# An antibody Fv against a Klebsiella DUF4222 protein

The target is a DUF4222 domain-containing protein from Klebsiella, or possibly one domain of it. The site lies mostly on its strands, where arginines mix with aromatic and aliphatic side chains.

Target sequence: MFKLIQRGQLFADCHGWLVLIHSCDTRTVRYWRQGRINTTSIDRFNNDFEPLSHEEAQQIKADLEQSEHIKKLRSQRAA

Starting antibody: VH: QVQLKESGPGILQPSQTLSLTCSFSGFSLFPDGISLSWIRQPSGKGLEWLAHIDYDDEIDYNPSLKSRLKISKDTSNNQVFLKITSVDTADTATYYCVQDQGQYWGQGTSVTVSS VL: DIVLTQSPGSLAVSLGQRATISCRASESLDLAGMNLLHWYQQKPGQPPKLLIYRASRRASGIPDRFSGSGSRTDFTLTINPVEADDVATYYCQQAYDAPITFGAGTKLEIK

Co-folded model of the target and the binder:
């Protein structure tokens, strides 16, 4: 797996919910999603989560409370 | 309109298993992406988080209680369950189910463990 | 575990005055500029009610006299002006790391 996983980085889960990386070690990723800290294996994380583009990440950090779901962000761009 | 309601046994004896149900309406766990937590409060005391279940079956437990806790859900009936095994008097509390970053709380169900 | 220390444990404030409640975290609650600290109001016989989320955002339906401030480890709930309906216990809660933890509470009374 070649994805960089760092504290503060933004991902989306396979259902489109925004994920903010808390920490990562050799086996696990801890992340914040919808007011909860979760822990999952690196293998599951790499399979089920996608990184946001640099532009999307910057836009979301400017307006995080209205952009907790990537579908909402992407629909705003389409409108 | 979001509503949550807890139900439980009221009174138990030590060593029994506490079974709690949260029934909810006005949303679904999937596809609405909403998670539920159980939080308890002994009378006149502070709040203690117990467990959480997310829409995609991510589960987390308070590590101090993890060996005694089991959270589960029945999505078709809009219910989330919590079991606490081997109860003692320290488990006497009001138990709340809580949704959406703490915005919605049930009214709570009182549980007394009496010897 | 992240310990939240509230101060004072109780306070009495005259109607129309300002109440200030402090919450100090044992480690920073800042995740990428988001301060994951929430404030609740609880009246006897009722569940907690969310007042402030992410340190400074008012929950839906909460009047402007409730405000939150602070970052990292030091957070403040301000009630100004205090009204009779504000008699309650106030709790802070961190959502930064598991286990999720609460402060011990601050009881507000009217003088």
């Amino acid at each position: 797996m070649f994805k960089l996983i760092q504290r503060g980085q933004l991902f989306a889960d396979c259902h489109g919910w925004l994920v903010l990386i808390h920490s990562c070690d050799t086996r696990t990723v801890r992340y914040w999603r919808q007011g909860r800290i979760n822990t999952t294996s690196i293998d599951r994380f790499n399979n089920d989560f996608e990184p946001l583009s640099h532009e999307e990440a910057q836009q979301i950090k400017a307006d995080l409370e209205q952009s907790e779901h990537i579908k909402k962000l992407r629909s705003q761009r389409a409108a | 309109q979001v509503q949550l309601k807890e139900s439980g046994p009221g009174i138990l004896q030590p060593s029994q298993t506490l079974s709690l149900t949260c029934s909810f309406s006005g949303f679904s766990l999937f596809p609405d992406g909403i998670s539920l937590s159980w939080i308890r409060q002994p009378s006149g005391k502070g709040l203690e988080w117990l467990a959480h279940i997310d829409y995609d079956d991510e589960i987390d437990y308070n590590p101090s209680l993890k060996s005694r806790l089991k959270i589960s859900k029945d999505t078709s009936n809009n219910q989330v369950f919590l079991k606490i095994t081997s109860v003692d008097t320290a488990d006497t509390a009001t138990y709340y189910c809580v949704q959406d970053q703490g915005q919605y709380w049930g009214q709570g169900t009182s549980v007394t463990v009496s010897s | 575990d992240i310990v939240l220390t509230q101060s004072p444990g109780s306070l009495a404030v005259s109607l129309g005055q300002r109440a200030t409640i402090s919450c100090r975290a044992s480690e920073s609650l800042d995740l990428a500029g988001m301060n994951l600290l929430h404030w609740y109001q609880q009246k006897p016989g009722q569940p907690p009610k969310l007042l402030i989320y992410r340190a400074s955002r008012r929950a839906s339906g909460i009047p402007d006299r409730f405000s939150g401030s602070g970052s990292r480890t030091d957070f403040t709930l301000t009630i100004n002006p205090v009204e009779a309906d504000d008699v309650a216990t106030y709790y802070c809660q961190q959502a930064y790391d598991a286990p999720i933890t609460f402060g011990a509470g601050t009881k507000l009374e009217i003088k």

Numbering is sequential along each chain, and antibody residues are marked heavy or light. At the start, the heavy chain faces target His15, Trp17, Arg33, Arg36 and Arg44, while the light chain covers target Leu20, His22, Arg30 and Trp32. Each round mutates the best design so far, called the template, and is judged against it. Every structure and outcome here is a computer prediction, with no laboratory measurement behind it.

## Light leucine 31 to asparagine, tyrosine 96 to lysine, aspartate 97 to glutamate

Light Leu31 rests on target Leu20 and His22, light Tyr96 meets target Arg7 and His22, and light Asp97 pairs with target Arg30. Would these three mutations make a stronger or weaker binder?

Weaker, the prediction says, with no reliable placement on the target. Losing hydrophobic contact may contribute, but no single mutation can be blamed.

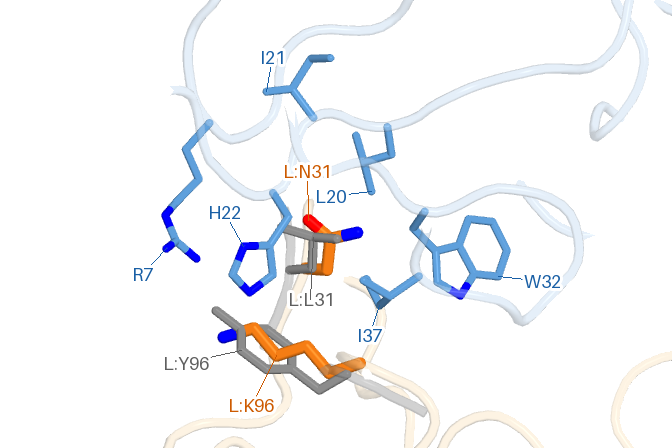
Light Asn31 and Lys96 overlaid on the template's pose near target Arg7, Leu20 and His22, with old side chains gray, new ones orange and target residues blue. Here and below, any dashes link polar atoms that lie close in one sampled model; the text goes by what most predictions agree on, which may be fewer bonds.

## Heavy serine 35 to glycine

Heavy Ser35 only grazes target Arg36. Is removing its side chain worth it?

Probably, yes: a gain in binding is predicted, and this becomes the template. The glycine still just grazes that arginine, but heavy Glu58 now meets target Thr40, and light Tyr96 gains a backbone hydrogen bond with target His22. Extra room or flexibility may let the antibody settle better.

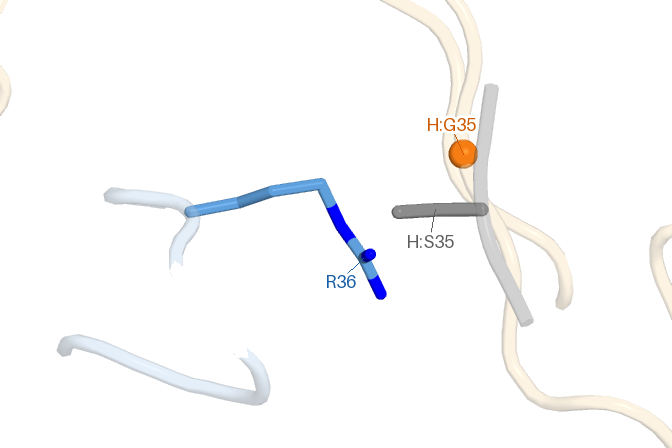
Heavy serine 35 to glycine, beside target Arg36.

## Heavy tyrosine 55 to isoleucine and isoleucine 59 to threonine, light alanine 95 to valine

Heavy Tyr55 lies against target His15, Trp17 and Arg33, hydrogen bonding to Asp13 and Arg33. Heavy Ile59 skims target Thr39, and light Ala95 skims target Gly35 and Ile37. What does this trio do to binding?

It severely impairs predicted binding, and no convincing complex emerges. The tyrosine, with the most contact to lose, is the natural suspect, though it is not isolated here.

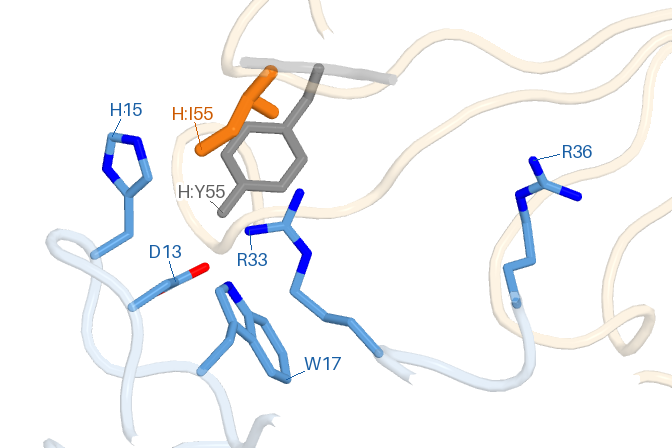
Heavy tyrosine 55 to isoleucine, among target Asp13, His15, Trp17 and Arg33.

## Heavy glutamine 101 to asparagine

Heavy Gln101 leans on target Gly35. Does shortening it by one carbon help, hurt or make no difference?

Predicted binding is about the same, so the template keeps glutamine. The asparagine has no lasting target contact, while heavy Asp54 gains contact with target Arg36 and heavy Tyr55 a hydrogen bond to target His15. These shifts may cancel out.

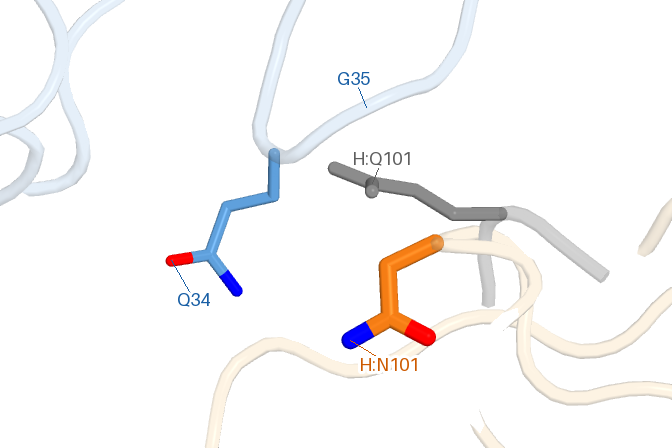
Heavy glutamine 101 to asparagine, near target Gln34 and Gly35.

## Heavy glycine 35 to asparagine

Heavy Gly35 sits at the fringe of target Arg36. Is asparagine here a gain, a loss or neutral?

A large predicted loss, leaving the antibody's placement uncertain. Glycine outdoes serine and far outdoes asparagine, which suggests there is little room for a side chain.

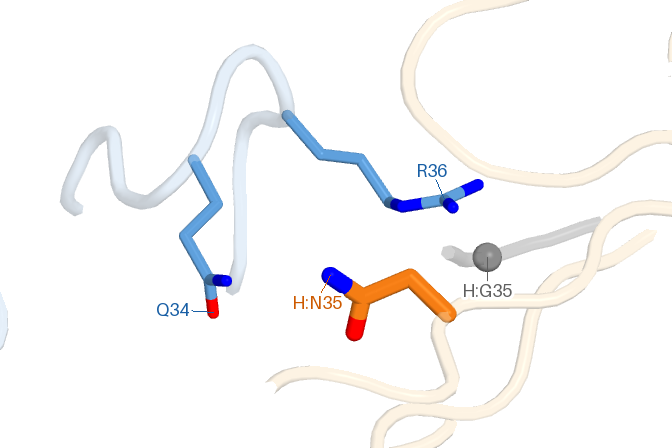
Heavy glycine 35 to asparagine, near target Gln34 and Arg36.

## Heavy phenylalanine 30 to leucine and glutamine 101 to phenylalanine, light alanine 95 to threonine

Heavy Phe30 contacts target His15, heavy Gln101 contacts target Gly35, and light Ala95 brushes target Gly35 and Ile37. Would you expect stronger or weaker binding?

Much weaker, by prediction, with no dependable complex to inspect. Added bulk near target Gly35 could crowd the interface, or the ring of heavy Phe30 could be missed.

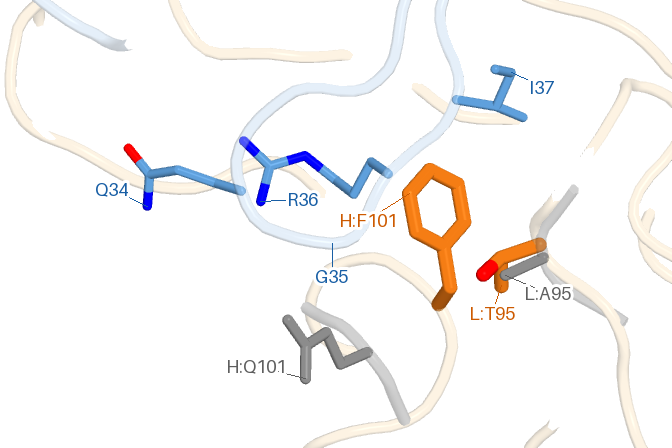
Heavy Phe101 and light Thr95 overlaid on the template's pose, along target Gln34 to Ile37.

## Heavy isoleucine 34 to leucine, aspartate 56 to threonine, glutamate 58 to aspartate

Heavy Ile34 hardly reaches target Arg36. Heavy Asp56 forms salt bridges with target Arg33 and Arg44, and heavy Glu58 engages target Thr40 and Arg44. Are these mutations worth making?

Probably not: binding is predicted to fall steeply, and no clear binding geometry remains. Removing one carboxylate and shortening the reach of another plausibly weakens the pairing with the arginines.

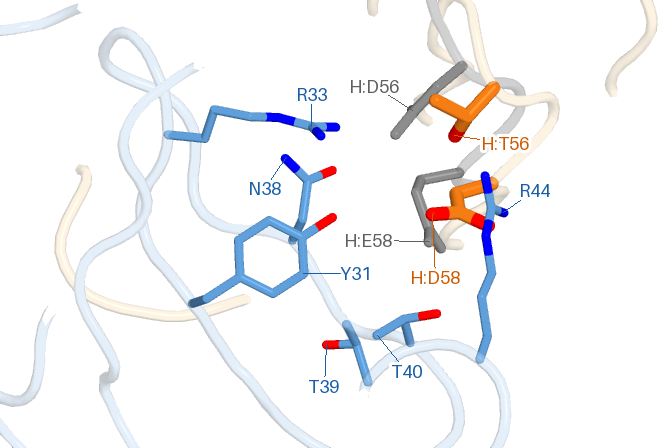
Heavy Thr56 and Asp58 overlaid on the template's pose, near target Arg33, Thr40 and Arg44.

## Light leucine 31 to tyrosine

Light Leu31 nestles among target Arg7, Leu20 and His22. What does an aromatic ring do here?

It impairs predicted binding. The tyrosine trades target His22 for Trp32 and hydrogen bonds to the backbone of target Ile21. Meanwhile light Ala32 leaves target Leu20, heavy Gln101 leaves target Gly35, and light Tyr96 loses its backbone bond with target His22. The ring seems to win its contacts at the expense of others.

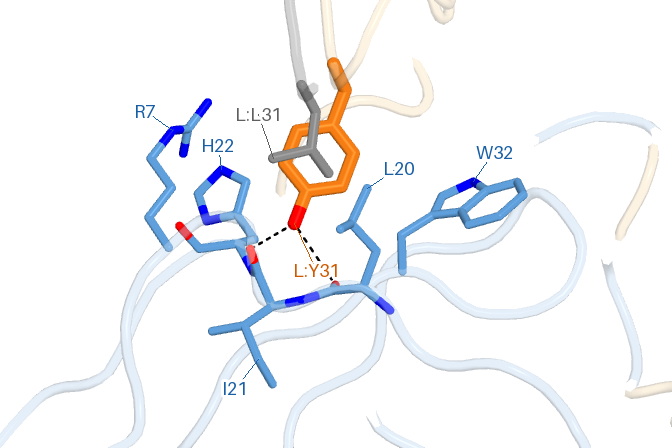
Light leucine 31 to tyrosine, among target Arg7, Leu20, Ile21, His22 and Trp32.

## Heavy tyrosine 55 to histidine

Heavy Tyr55 spans target Asp13, His15, Trp17 and Arg33. Does a smaller ring help, hurt or change nothing?

It hurts predicted binding. Histidine keeps only the packing against target Arg33, probably because it is too short to reach the other partners.

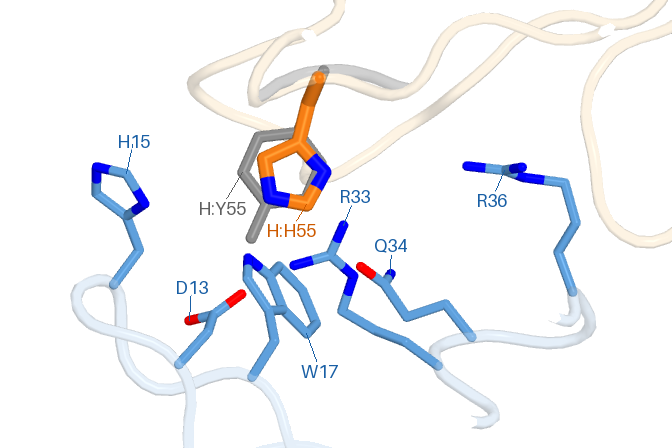
Heavy tyrosine 55 to histidine, with target Asp13, His15, Trp17 and Arg33.

## Heavy proline 31 to glutamine and aspartate 32 to glutamate, light aspartate 97 to serine

Heavy Pro31 and Asp32 graze target Trp17, the latter also target Gln34. Light Asp97 touches target His22 and forms a salt bridge with target Arg30. Gain, loss or neutral?

A large computed loss, without a trustworthy bound structure. Serine cannot make that salt bridge, and replacing proline may loosen the heavy loop; either could matter.

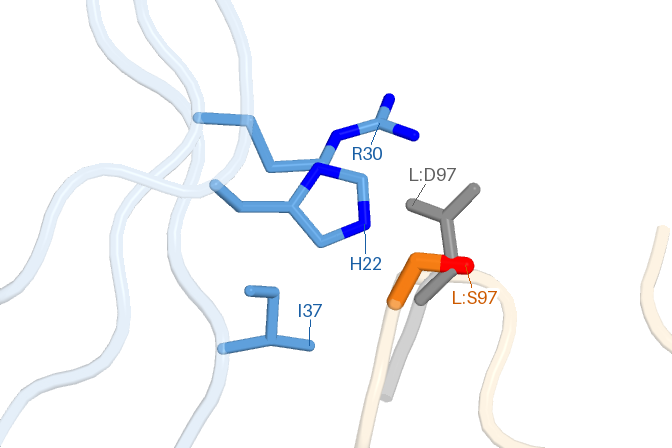
Light aspartate 97 to serine, overlaid on the template's pose near target His22, Arg30 and Ile37.

## Heavy proline 31 to arginine

Heavy Pro31 has only glancing contact with target Trp17. Would arginine make the binder stronger or weaker?

Far weaker in the prediction, which cannot place the antibody with confidence. So faint a contact does not explain this. Proline may hold the loop in shape, or a positive charge may be unwelcome near the target's arginines.

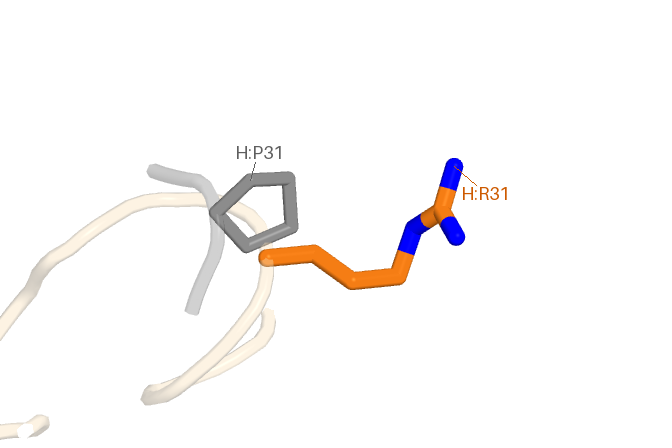
Heavy proline 31 to arginine, overlaid on the template's pose, with no target residue close enough to draw.

## Light leucine 31 to isoleucine

Light Leu31 touches target Arg7, Leu20 and His22. Is swapping it for its isomer worthwhile?

Probably not; binding is predicted to fall. Isoleucine keeps target Leu20 and His22 but misses Arg7, and light Asp97 loses its packing against target Arg30. Since tyrosine also falls short, leucine's particular shape appears to count.

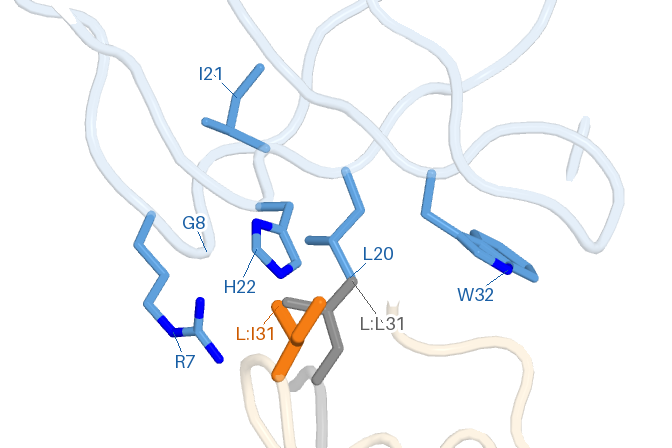
Light leucine 31 to isoleucine, beside target Arg7, Leu20 and His22.

## Heavy tyrosine 55 to tryptophan

Heavy Tyr55 combines ring packing with hydrogen bonds to target Asp13 and Arg33. What does a larger ring do to binding?

It impairs modelled binding. Tryptophan still covers target His15, Trp17 and Arg33, but the hydrogen bonds vanish, and heavy Glu58 loses its packing on target Thr40. Together with histidine, this suggests that both tyrosine's ring and its hydroxyl are useful.

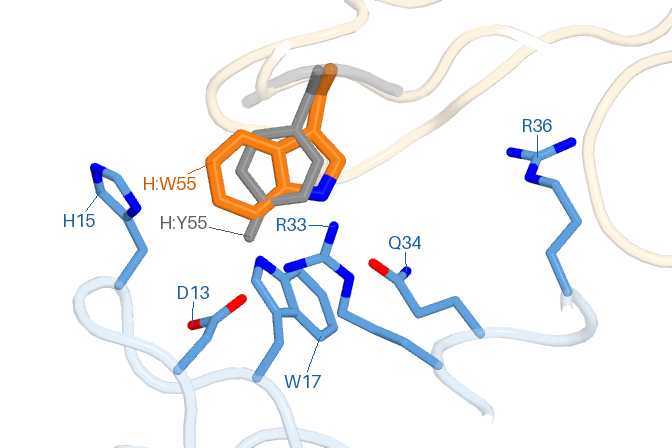
Heavy tyrosine 55 to tryptophan, with target Asp13, His15, Trp17 and Arg33.

## Heavy aspartate 56 to threonine

Heavy Asp56 pairs with target Arg33 and Arg44 and shares a backbone hydrogen bond with the latter, but also sits near the like charge of target Asp13. Does an uncharged residue help, hurt or do neither?

It hurts predicted binding badly, and no reliable complex forms. Attraction to the arginines apparently outweighs the repulsion. This mutation alone could account for the earlier trio that contains it.

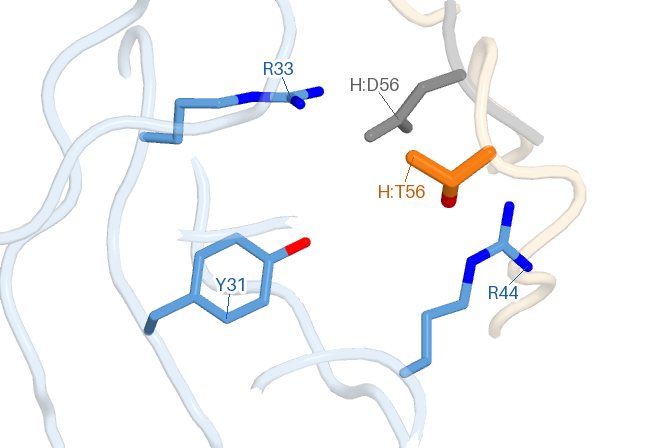
Heavy aspartate 56 to threonine, near target Tyr31, Arg33 and Arg44.

## Heavy glutamine 101 to asparagine, light alanine 98 to leucine and isoleucine 100 to glutamate

Heavy Gln101 rests on target Gly35. Light Ala98 skims target Arg30 and Ile37, and light Ile100 just reaches target Ile37. Would you call this variant a gain, a loss or neutral?

A predicted gain, and all three mutations enter the template. Light Leu98 presses on target Ile37, light Glu100 grazes target Arg36, and heavy Asn101 grazes target Gln34. Heavy Asp60 gains a hydrogen bond to the backbone of target Thr39, while light Asp97 loses packing on target Arg30. As the asparagine alone is neutral, better hydrophobic fit or charge matching from the light chain is the likelier cause, though neither light mutation is isolated.

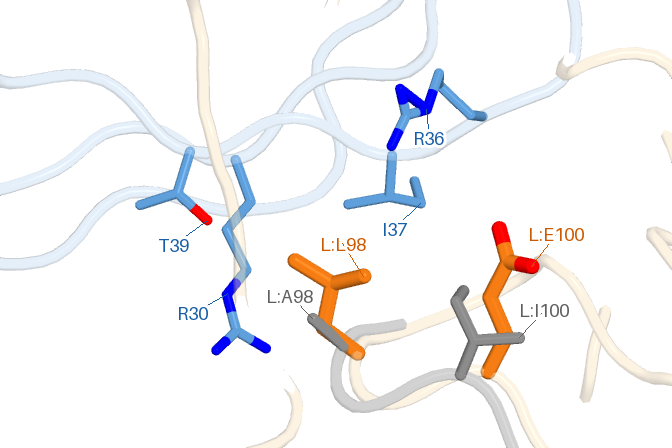
Light alanine 98 to leucine and isoleucine 100 to glutamate, near target Arg30, Arg36, Ile37 and Thr39.

## Heavy glycine 102 to proline

Heavy Gly102 makes no consistent contact with the target. Would proline give a stronger or weaker binder?

Stronger, by prediction, and it joins the template. Proline also stays clear of the target, yet heavy Asn101 now hydrogen bonds to target Gln34, heavy Gly33 makes a backbone bond with target Arg33, and heavy Asp54 lies against target Asn38. Heavy Asp56 gives up its salt bridge to target Arg33 and its backbone bond with target Arg44. Proline may stiffen its loop in a favorable shape.

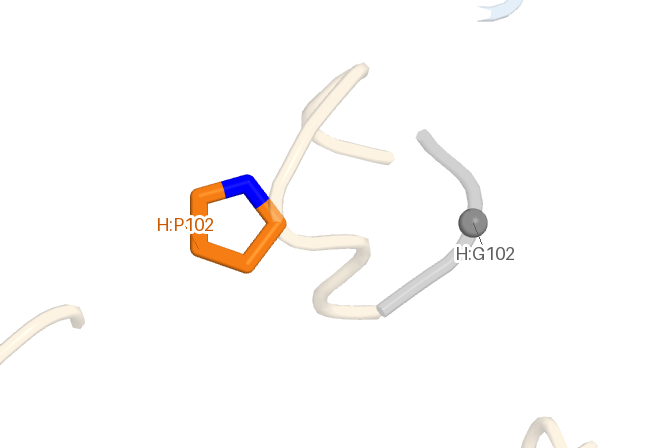
Heavy glycine 102 to proline, with the old binder overlaid on the new pose and no target residue close enough to draw.

## Heavy tyrosine 55 to glutamine and glutamate 58 to tyrosine, light aspartate 30 to isoleucine

Heavy Tyr55 contacts target Asp13, His15, Trp17 and Arg33, heavy Glu58 holds target Thr40 and Arg44, and light Asp30 has no stable target partner. Is this combination worth it?

Probably not; predicted binding drops sharply, and the template stands. Heavy Gln55 merely brushes target His15, as light Ile30 does target Arg7. Heavy Tyr58 keeps the packing and hydrogen bonds to target Asp48, but cannot form the salt bridge. Heavy Asp32 gains a backbone bond with target Trp17, while heavy Phe30 leaves target His15 and heavy Asp54 leaves target Asn38. The lost packing and charge pairing likely outweigh the new bonds.

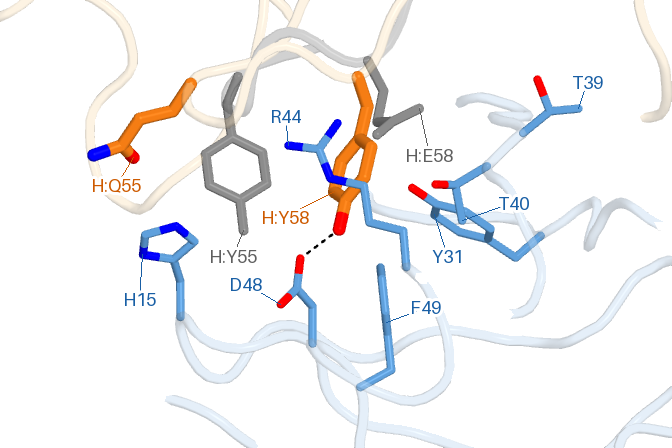
Heavy tyrosine 55 to glutamine and glutamate 58 to tyrosine, near target His15, Thr40, Arg44 and Asp48.

## The final design and what the target wants

The best design carries heavy serine 35 to glycine, glutamine 101 to asparagine and glycine 102 to proline, with light alanine 98 to leucine and isoleucine 100 to glutamate. It is predicted to bind far better than the start, with moderate confidence in the modelled interface.

Final sequence: VH: QVQLKESGPGILQPSQTLSLTCSFSGFSLFPDGIGLSWIRQPSGKGLEWLAHIDYDDEIDYNPSLKSRLKISKDTSNNQVFLKITSVDTADTATYYCVQDNPQYWGQGTSVTVSS VL: DIVLTQSPGSLAVSLGQRATISCRASESLDLAGMNLLHWYQQKPGQPPKLLIYRASRRASGIPDRFSGSGSRTDFTLTINPVEADDVATYYCQQAYDLPETFGAGTKLEIK

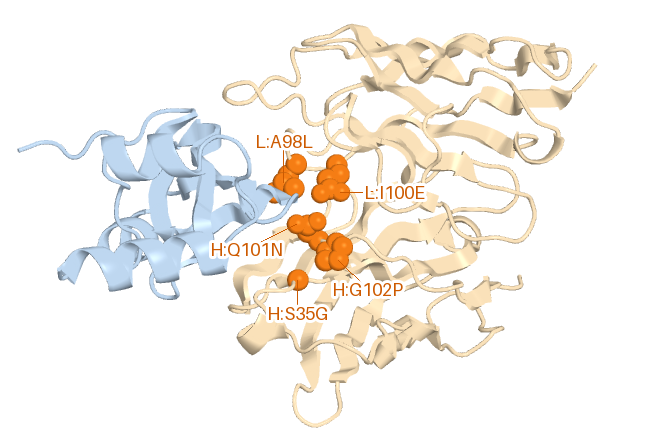
The whole final complex, with the target pale blue, the antibody pale orange and side chains that differ from the start as orange spheres.

The predictions favor acidic side chains facing the target's arginines: heavy Asp54 for target Arg33, heavy Asp56 and Glu58 for target Arg44, heavy Asp100 and light Glu100 for target Arg36, and light Asp97 for target Arg30.

They also favor closely fitted packing. Heavy Tyr55 offers a ring to target His15, Trp17 and Arg33 and a hydrogen bond to target Asp13. Light Leu31 and Tyr96 cover the patch around target Arg7 and His22, and light Leu98 meets target Ile37. Behind these contacts, heavy Pro31, Gly35 and Pro102 are preferred, probably for the loop shapes they allow.

The predictions argue against resizing the ring at heavy 55, uncharged threonine at heavy 56, bulk at heavy 35, arginine at heavy 31, and a larger or differently branched side chain at light 31.